Substitutions in a minibinder modelled against a Chloroflexota tetratricopeptide repeat protein

The target was a tetratricopeptide repeat protein from Chloroflexota.

Target sequence: MNNQQDMDAKIGQAWKAHYDGDDASAVEMFLQLVEEDPNNIDALWGLGLSYRDLDDLENAVQAFQRVKELVTRLLETEAGELGRYFMLNRMVDQQLQQIGDFLG

Starting binder sequence: VKELKKLLKKVKKYMKETEKLLIEAEAEYEKTKSKKVEREINALIDIYAHLLMLKGMVADEIDEAENS

The two are predicted to dock like this:
């Protein structure tokens, strides 16, 4: 059994819950993935979106800030995947800006 | 299963292409400050977010097909 393939599938299950509007289940699934790998950026991103859909803006910001922190470090230290990390940085900045405008 | 794996490869390829396009659009925006370029950047970001979700969903479909 390929552990990375199992992780990708579990991320996909969480996304399906989010897509279907069952964000309570999506949060539970993404949280379990983050518990298994606290640096799983895809899980943290999904977690943030799912918390936002539940109007749990405090936890959404925490998840997005974790993504920002990780991506900022990776942009400084990684030679590969820079396009991915640059994109994720822009994605999380948009979310934090939108939440800040709402609260603002 | 075989066709879903081909699709997953294509989704991953489109994500890489979208990453490259964003880098190019950002460089163009720094030169021109064009609102048209800025709108293209925002569209690329939105599209990539959907591709990321799609990648996960296709991976889950592959897993379901292999374990059914």
């Amino acid at each position: 059994m390929n552990n990375q393939q199992d992780m990708d599938a579990k991320i996909g299950q969480a996304w399906k819950a989010h897509y279907d509007g069952d964000d309570a289940s999506a949060v539970e699934m993404f949280l379990q993935l983050v518990e298994e790998d606290p640096n799983n950026i895809d899980a943290l991103w999904g977690l943030g979106l799912s918390y936002r859909d539940l109007d749990d803006l405090e936890n959404a910001v925490q998840a997005f800030q974790r993504v920002k922190e990780l991506v900022t470090r990776l942009l400084e230290t990684e030679a590969g995947e820079l396009g991915r990390y640059f994109m994720l940085n822009r994605m999380v900045d948009q979310q934090l800006q939108q939440i800040g405008d709402f609260l603002g | 299963v075989k066709e879903l794996k081909k699709l997953l490869k294509k989704v991953k390829k489109y994500m890489k292409e979208t990453e490259k396009l964003l880098i190019e659009a950002e460089a163009e925006y720094e030169k021109t400050k064009s609102k048209k370029v800025e709108r293209e950047i925002n569209a690329l970001i939105d599209i990539y977010a959907h591709l990321l979700m799609l990648k996960g969903m296709v991976a889950d479909e592959i897993d379901e097909a292999e374990n059914s």

All structures and outcomes described here were predicted by computation, and none was measured in an experiment.

The first variant carried D60L, in the binder's second helix, and predicted affinity increased over the starting design. Asp60 had rested against target Gly12, Gln13 and Lys16, forming a salt bridge with the lysine. Leucine kept the packing without the charge. Binder Met57 and Glu61 also lost contact with target Lys16, including the Glu61 salt bridge. Covering the exposed helix surface at the glycine and the hydrocarbon parts of its neighbours was apparently worth more than these ion pairs. The variant became the running best.

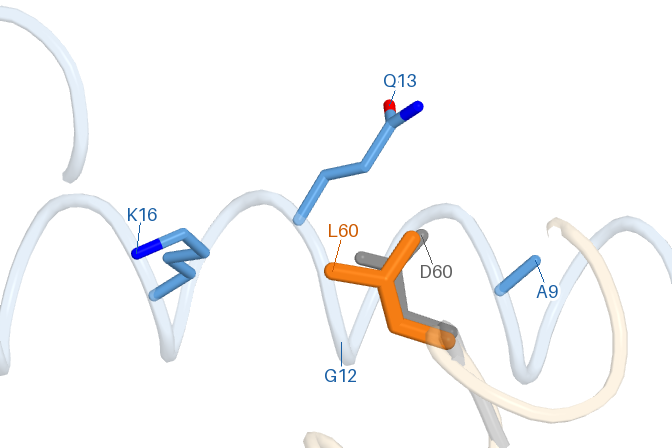
D60L beside target Ala9, Gly12, Gln13 and Lys16, with the old side chain in gray, the new one in orange and target residues in blue. Only one of the repeated predictions is pictured each time, with dashes for its possible hydrogen bonds; the text counts only contacts that most of the models share.

H50K, also in the second helix, scored level with the running best. Neither histidine nor lysine made a lasting contact with the target, which probably explains why the added positive charge made no difference. His50 was retained.

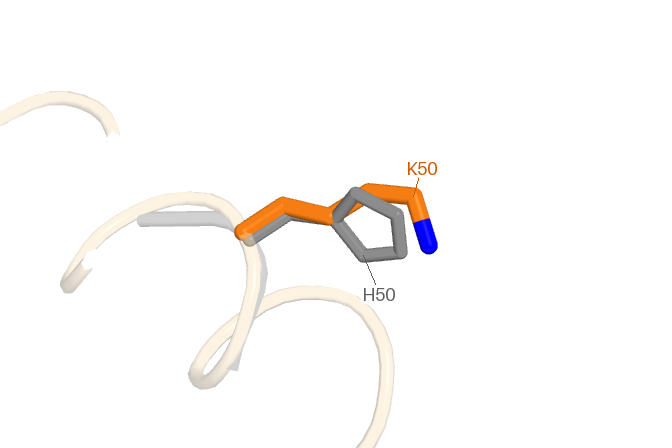
H50K, with no target residue near enough to be drawn.

With L60K, computed binding was essentially unchanged. Lysine lay against target Gly12, Gln13 and Lys16 as leucine had, and binder Met57 regained contact with target Lys16. The methylene chain of lysine can plausibly stand in for leucine while its charged tip reaches solvent, even beside another lysine. Leu60 stayed in the running best.

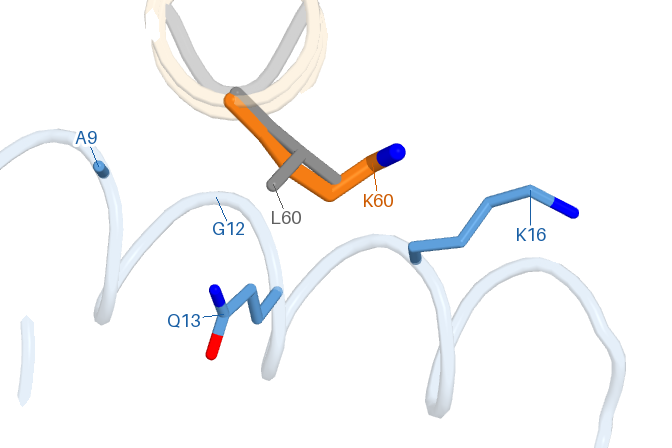
L60K with target Ala9, Gly12, Gln13 and Lys16.

L60T weakened the modelled interaction. Threonine kept leucine's packing partners and added hydrogen bonds to the backbone of target Ala9 and Gln13. Binder Met57 again touched target Lys16 and the Glu61 salt bridge to it returned, while binder Glu66 lost a hydrogen bond to target Gln5. The new polar contacts evidently did not compensate, perhaps because the short threonine offers less nonpolar surface than leucine or lysine. The substitution was not kept.

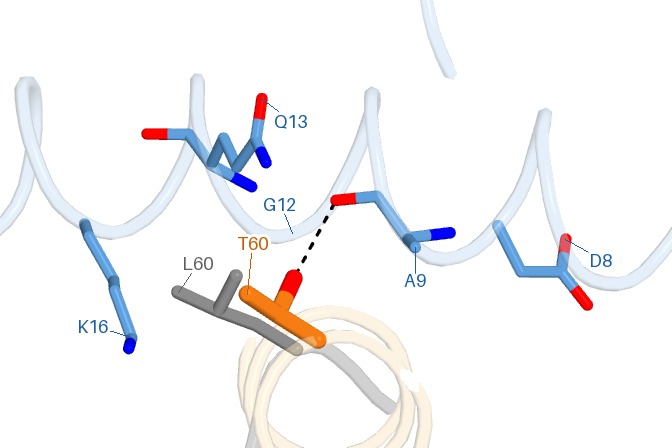
L60T with target Asp8, Ala9, Gly12, Gln13 and Lys16.

The M57D variant scored far below the running best. Met57, about a turn earlier than Leu60 on the second helix, had lain against the ring of target Tyr19. With aspartate, the complex could not be modelled with confidence, so there were no new contacts to compare. A short, charged side chain was probably a poor replacement for flexible, nonpolar methionine on this aromatic surface, despite the nearby target Lys16. Met57 was retained.

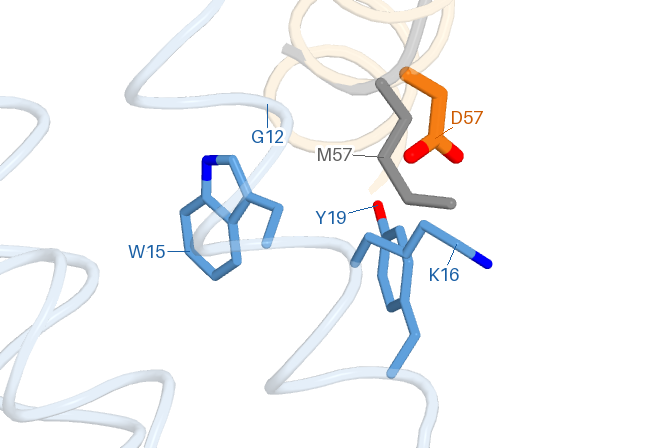
M57D with target Gly12, Trp15, Lys16 and Tyr19.

Computed binding went up with I45L, earlier in the second helix. Ile45 had contacted target Arg90 and Met91, and leucine kept these partners while also reaching target Gln94. The two side chains have the same composition, but leucine branches one carbon farther from the backbone and is more readily accommodated in a helix. Either the altered reach or the helical preference may have contributed. This variant, carrying both D60L and I45L, became the running best.

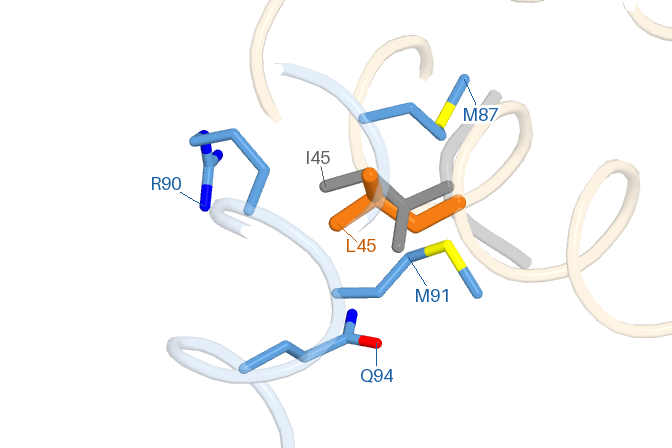
I45L with target Met87, Arg90, Met91 and Gln94.

Predicted affinity decreased sharply with L52R. Leu52, in the middle of the second helix, had made only light contact with target Trp15, Asp42 and Trp45, and the arginine variant yielded no reliable binding pose. Although Asp42 might have offered a salt bridge, a long, charged side chain may have been hard to fit into these largely nonpolar surroundings, which also lie near target Arg84. Leu52 was kept.

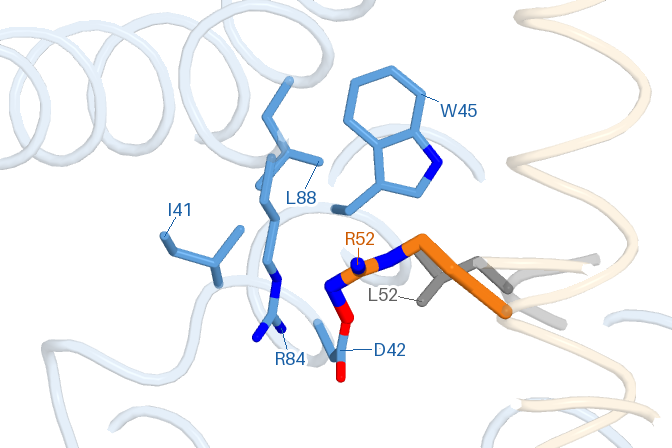
L52R with target Ile41, Asp42, Trp45, Arg84 and Leu88.

L44Y, in the second helix, left the modelled interaction about as strong as before. Leucine had only grazed target Met87, and tyrosine did the same, although binder Thr18 gained a contact with that methionine. The position seemed to lie at the margin of the interface, with room for a ring but little for it to cover. The running best did not change.

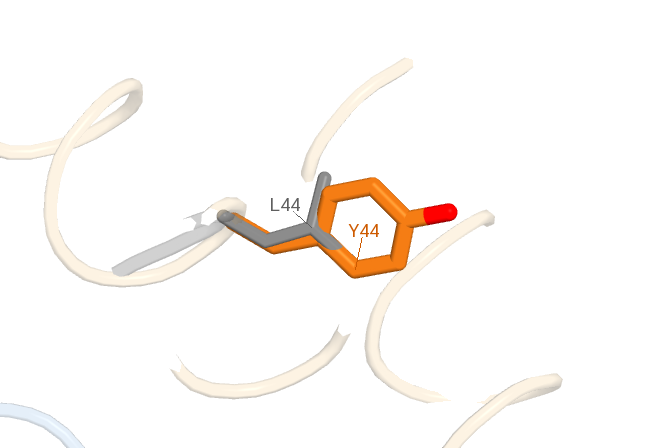
L44Y, with no target residue close enough to appear.

The A49V variant underperformed in silico by a wide margin. Ala49, on the second helix, had lightly touched target Trp45 and Met91, whereas valine left the binder without a dependable placement on the target. Valine is also nonpolar, so the likely cause was steric: its extra methyl groups may not fit where the helix approaches the target closely. Its lower helix propensity could have added to the cost. Ala49 was retained.

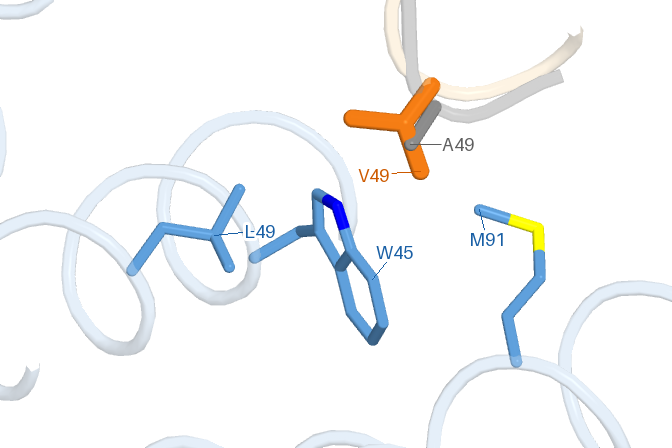
A49V with target Trp45, Leu49 and Met91.

E19S, in the binder's first helix, lowered computed binding. Glu19 had packed against target Gly83 and Arg84 and formed a hydrogen bond with the Arg84 backbone. Serine stayed in contact with Gly83 and touched target Met87, but lost both the packing and the hydrogen bond at Arg84. It was probably too short to reproduce the reach of the glutamate carboxylate, and it was not carried forward.

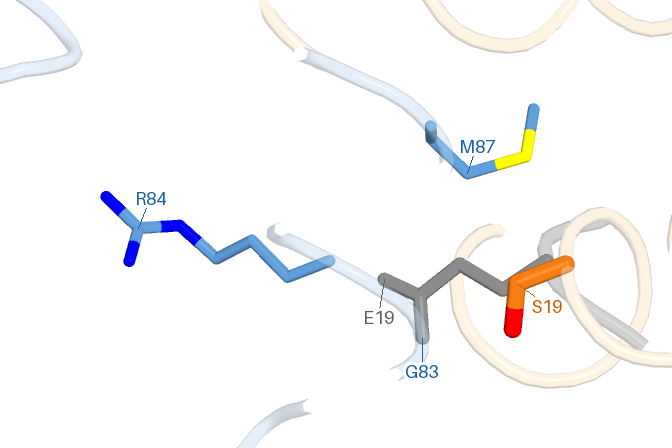
E19S with target Gly83, Arg84 and Met87.

One turn along the first helix, I23H scored below the running best. Histidine contacted target Phe86, as isoleucine had, but other interactions disappeared: the hydrogen bond from binder Glu19 to the target Arg84 backbone, the packing of binder Leu22 against target Arg90, and the salt bridge between binder Lys55 and target Asp42. The rigid ring may have shifted how the binder sat, though the contacts at position 23 itself did not explain the result. Ile23 was kept.

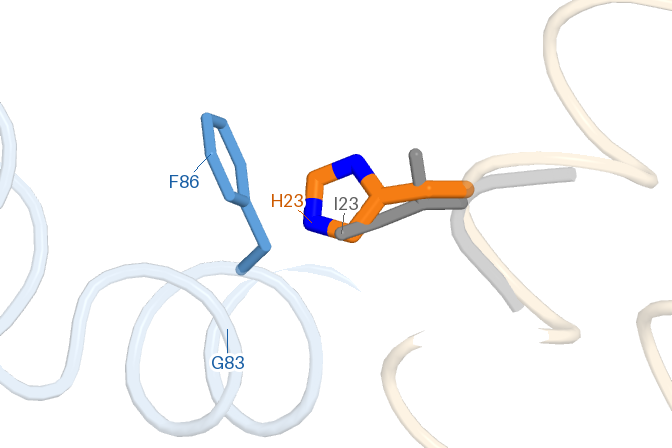
I23H with target Gly83 and Phe86.

The modelled interaction got weaker with E19F. Phenylalanine lay against target Gly83, Phe86 and Met87, but gave up glutamate's packing and backbone hydrogen bond at target Arg84. Binder Asp46 gained a hydrogen bond to target Gln94, while the contact of binder Leu22 with target Arg90 and the salt bridge of binder Lys55 with target Asp42 were lost. Added nonpolar surface apparently could not replace what glutamate provided at Arg84, and Glu19 remained.

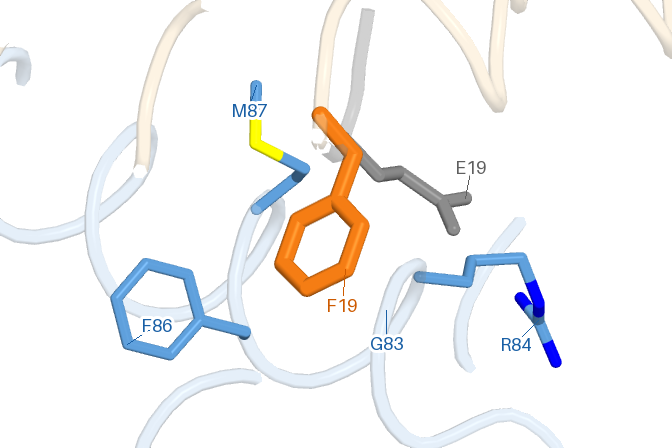
E19F with target Gly83, Arg84, Phe86 and Met87.

E30K, toward the end of the first helix, produced no appreciable change in predicted affinity. Neither glutamate nor lysine engaged the target consistently. A charge reversal would be expected to matter little at a position outside the interface, and the running best kept Glu30.

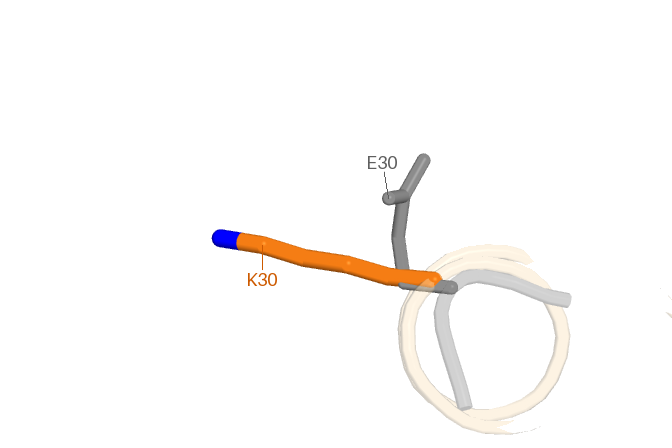
E30K, with no target residue within drawing range.

The I23Q variant scored on a par with the running best. Glutamine gave up isoleucine's contact with target Phe86 and only brushed target Gly83. Binder Glu19 gained a contact with target Met87 and lost its hydrogen bond to the target Arg84 backbone. Packing between position 23 and Phe86 therefore seemed dispensable, and losing the Glu19 hydrogen bond was not always costly. Flexible glutamine may have been easier to accommodate than histidine, but it did not displace Ile23.

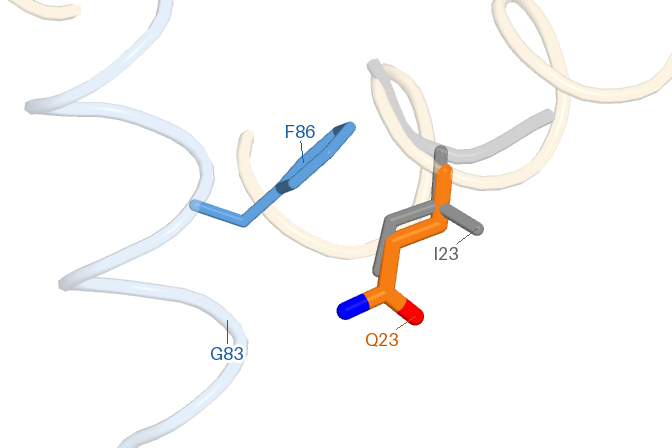
I23Q with target Gly83 and Phe86.

Predicted affinity decreased with E19R. Like phenylalanine, arginine contacted target Gly83, Phe86 and Met87 and lost glutamate's interactions with target Arg84. Binder Asn42, through its backbone, and binder Asp46 gained hydrogen bonds to target Gln94. However, binder Leu22 pulled away from target Phe86 and Arg90, binder Glu26 no longer packed against Phe86, and binder Lys55 came near the like charge of Arg84. Small, aromatic and basic replacements had all fared worse, suggesting that glutamate's length and negative charge together suited the site beside Arg84. Glu19 was retained.

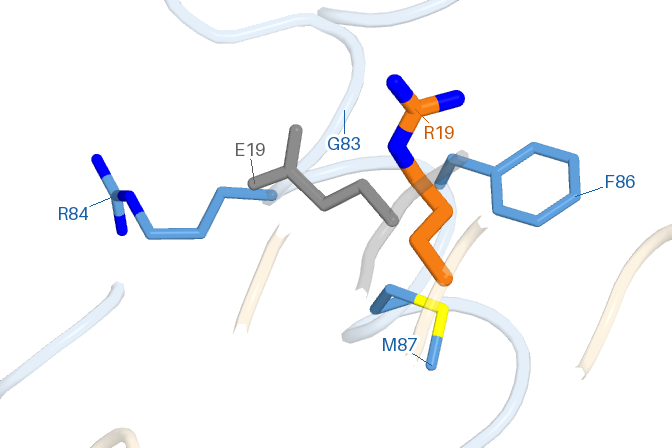
E19R with target Gly83, Arg84, Phe86 and Met87.

Computed binding held steady with L44H. Histidine, like leucine and tyrosine, made only glancing contact with target Met87, consistent with a tolerant position at the edge of the interface. The salt bridge between binder Lys55 and target Asp42 disappeared without evident cost, so its loss alone was unlikely to explain the results for I23H and E19F. Leu44 stayed in place.

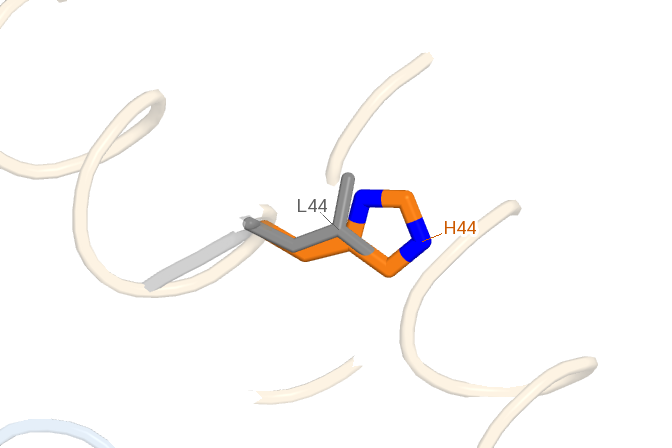
L44H, with no target residue lying close enough to be shown.

Y48M, in the second helix, underperformed the running best in silico. Methionine contacted target Met87 and Met91, as tyrosine had. New contacts formed between binder Glu19 and target Met87, binder Asp46 and target Gln94, and binder Leu52 and target Met91, while Glu19 lost its hydrogen bond to the target Arg84 backbone. The broad, rigid ring probably covered the target methionines better than a thin, flexible chain did, since aromatic rings interact favorably with methionine sulfur. Tyr48 was kept.

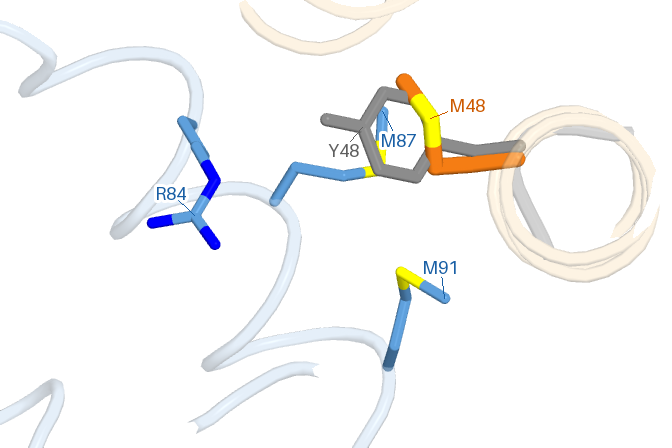
Y48M with target Arg84, Met87 and Met91.

L60N made the modelled interaction much weaker. Asparagine still touched target Gly12 and Gln13 but lost leucine's contact with target Lys16, and binder Leu22 separated from target Arg90. Asparagine resembles leucine in outline but ends in a polar amide, and it lacked the charge that had let aspartate pair with Lys16. The results at position 60 together suggested a preference for substantial aliphatic surface, which leucine and lysine supply and aspartate, threonine and asparagine largely do not. Leu60 was retained.

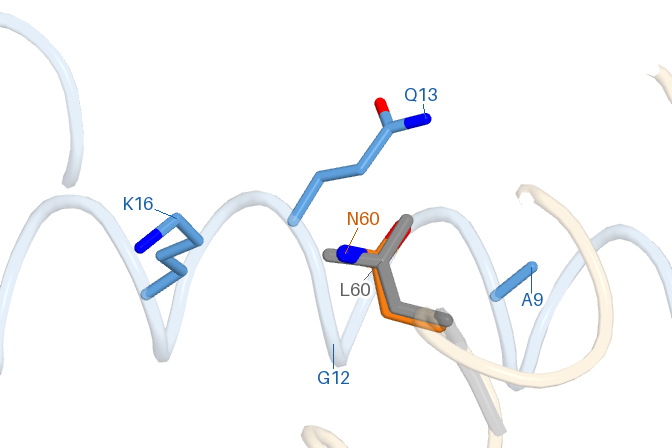
L60N with target Ala9, Gly12, Gln13 and Lys16.

E66A, near the binder's C terminus, scored about the same as the running best. Glu66 had formed a hydrogen bond with target Gln5, and alanine made no persistent target contact. An exposed hydrogen bond at the end of a helix competes with water and probably contributed little. The substitution was not carried forward.

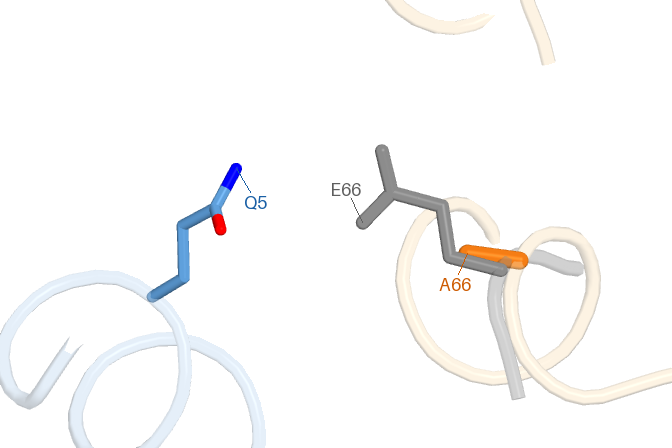
E66A with target Gln5.

The best design overall carried D60L and I45L, each of which had increased predicted affinity when introduced. It scored far above the starting design, and its interface was predicted with confidence.

Final binder sequence: VKELKKLLKKVKKYMKETEKLLIEAEAEYEKTKSKKVEREINALLDIYAHLLMLKGMVALEIDEAENS

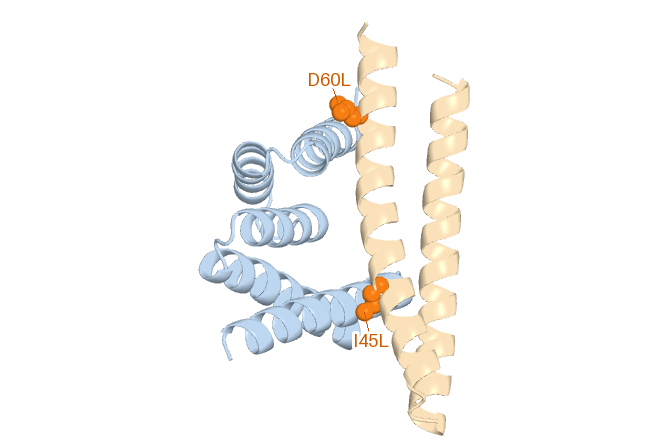
The whole final complex, with the target in pale blue, the binder in pale orange and the side chains that differ from the start, Leu45 and Leu60, as orange spheres.

For this target, the predictions favored a largely nonpolar face along the binder's second helix. Position 60 did best with leucine or lysine, whose aliphatic portions lay over target Gly12, Gln13 and Lys16, and position 57 favored methionine over aspartate beside target Trp15, Lys16 and Tyr19. Near target Trp45, leucine was preferred at position 52 and the small alanine at position 49. Leucine at position 45 reached target Arg90, Met91 and Gln94, and an aromatic tyrosine at position 48 covered target Met87 and Met91. On the first helix, glutamate was the preferred residue at position 19, beside target Gly83 and Arg84. Binder Leu22, Glu26 and Met53 also formed part of the modelled interface but were not varied.

The predictions most strongly disfavored aspartate at position 57, arginine at 52, valine at 49 and asparagine at 60. They also argued against other short polar residues at 60, methionine at 48, histidine at 23, and serine, phenylalanine or arginine at 19. Positions 30, 44, 50 and 66 tolerated the substitutions tried, and position 23 accepted glutamine. Overall, the predictions favored well-fitted nonpolar packing over additional hydrogen bonds or salt bridges at the edge of the interface.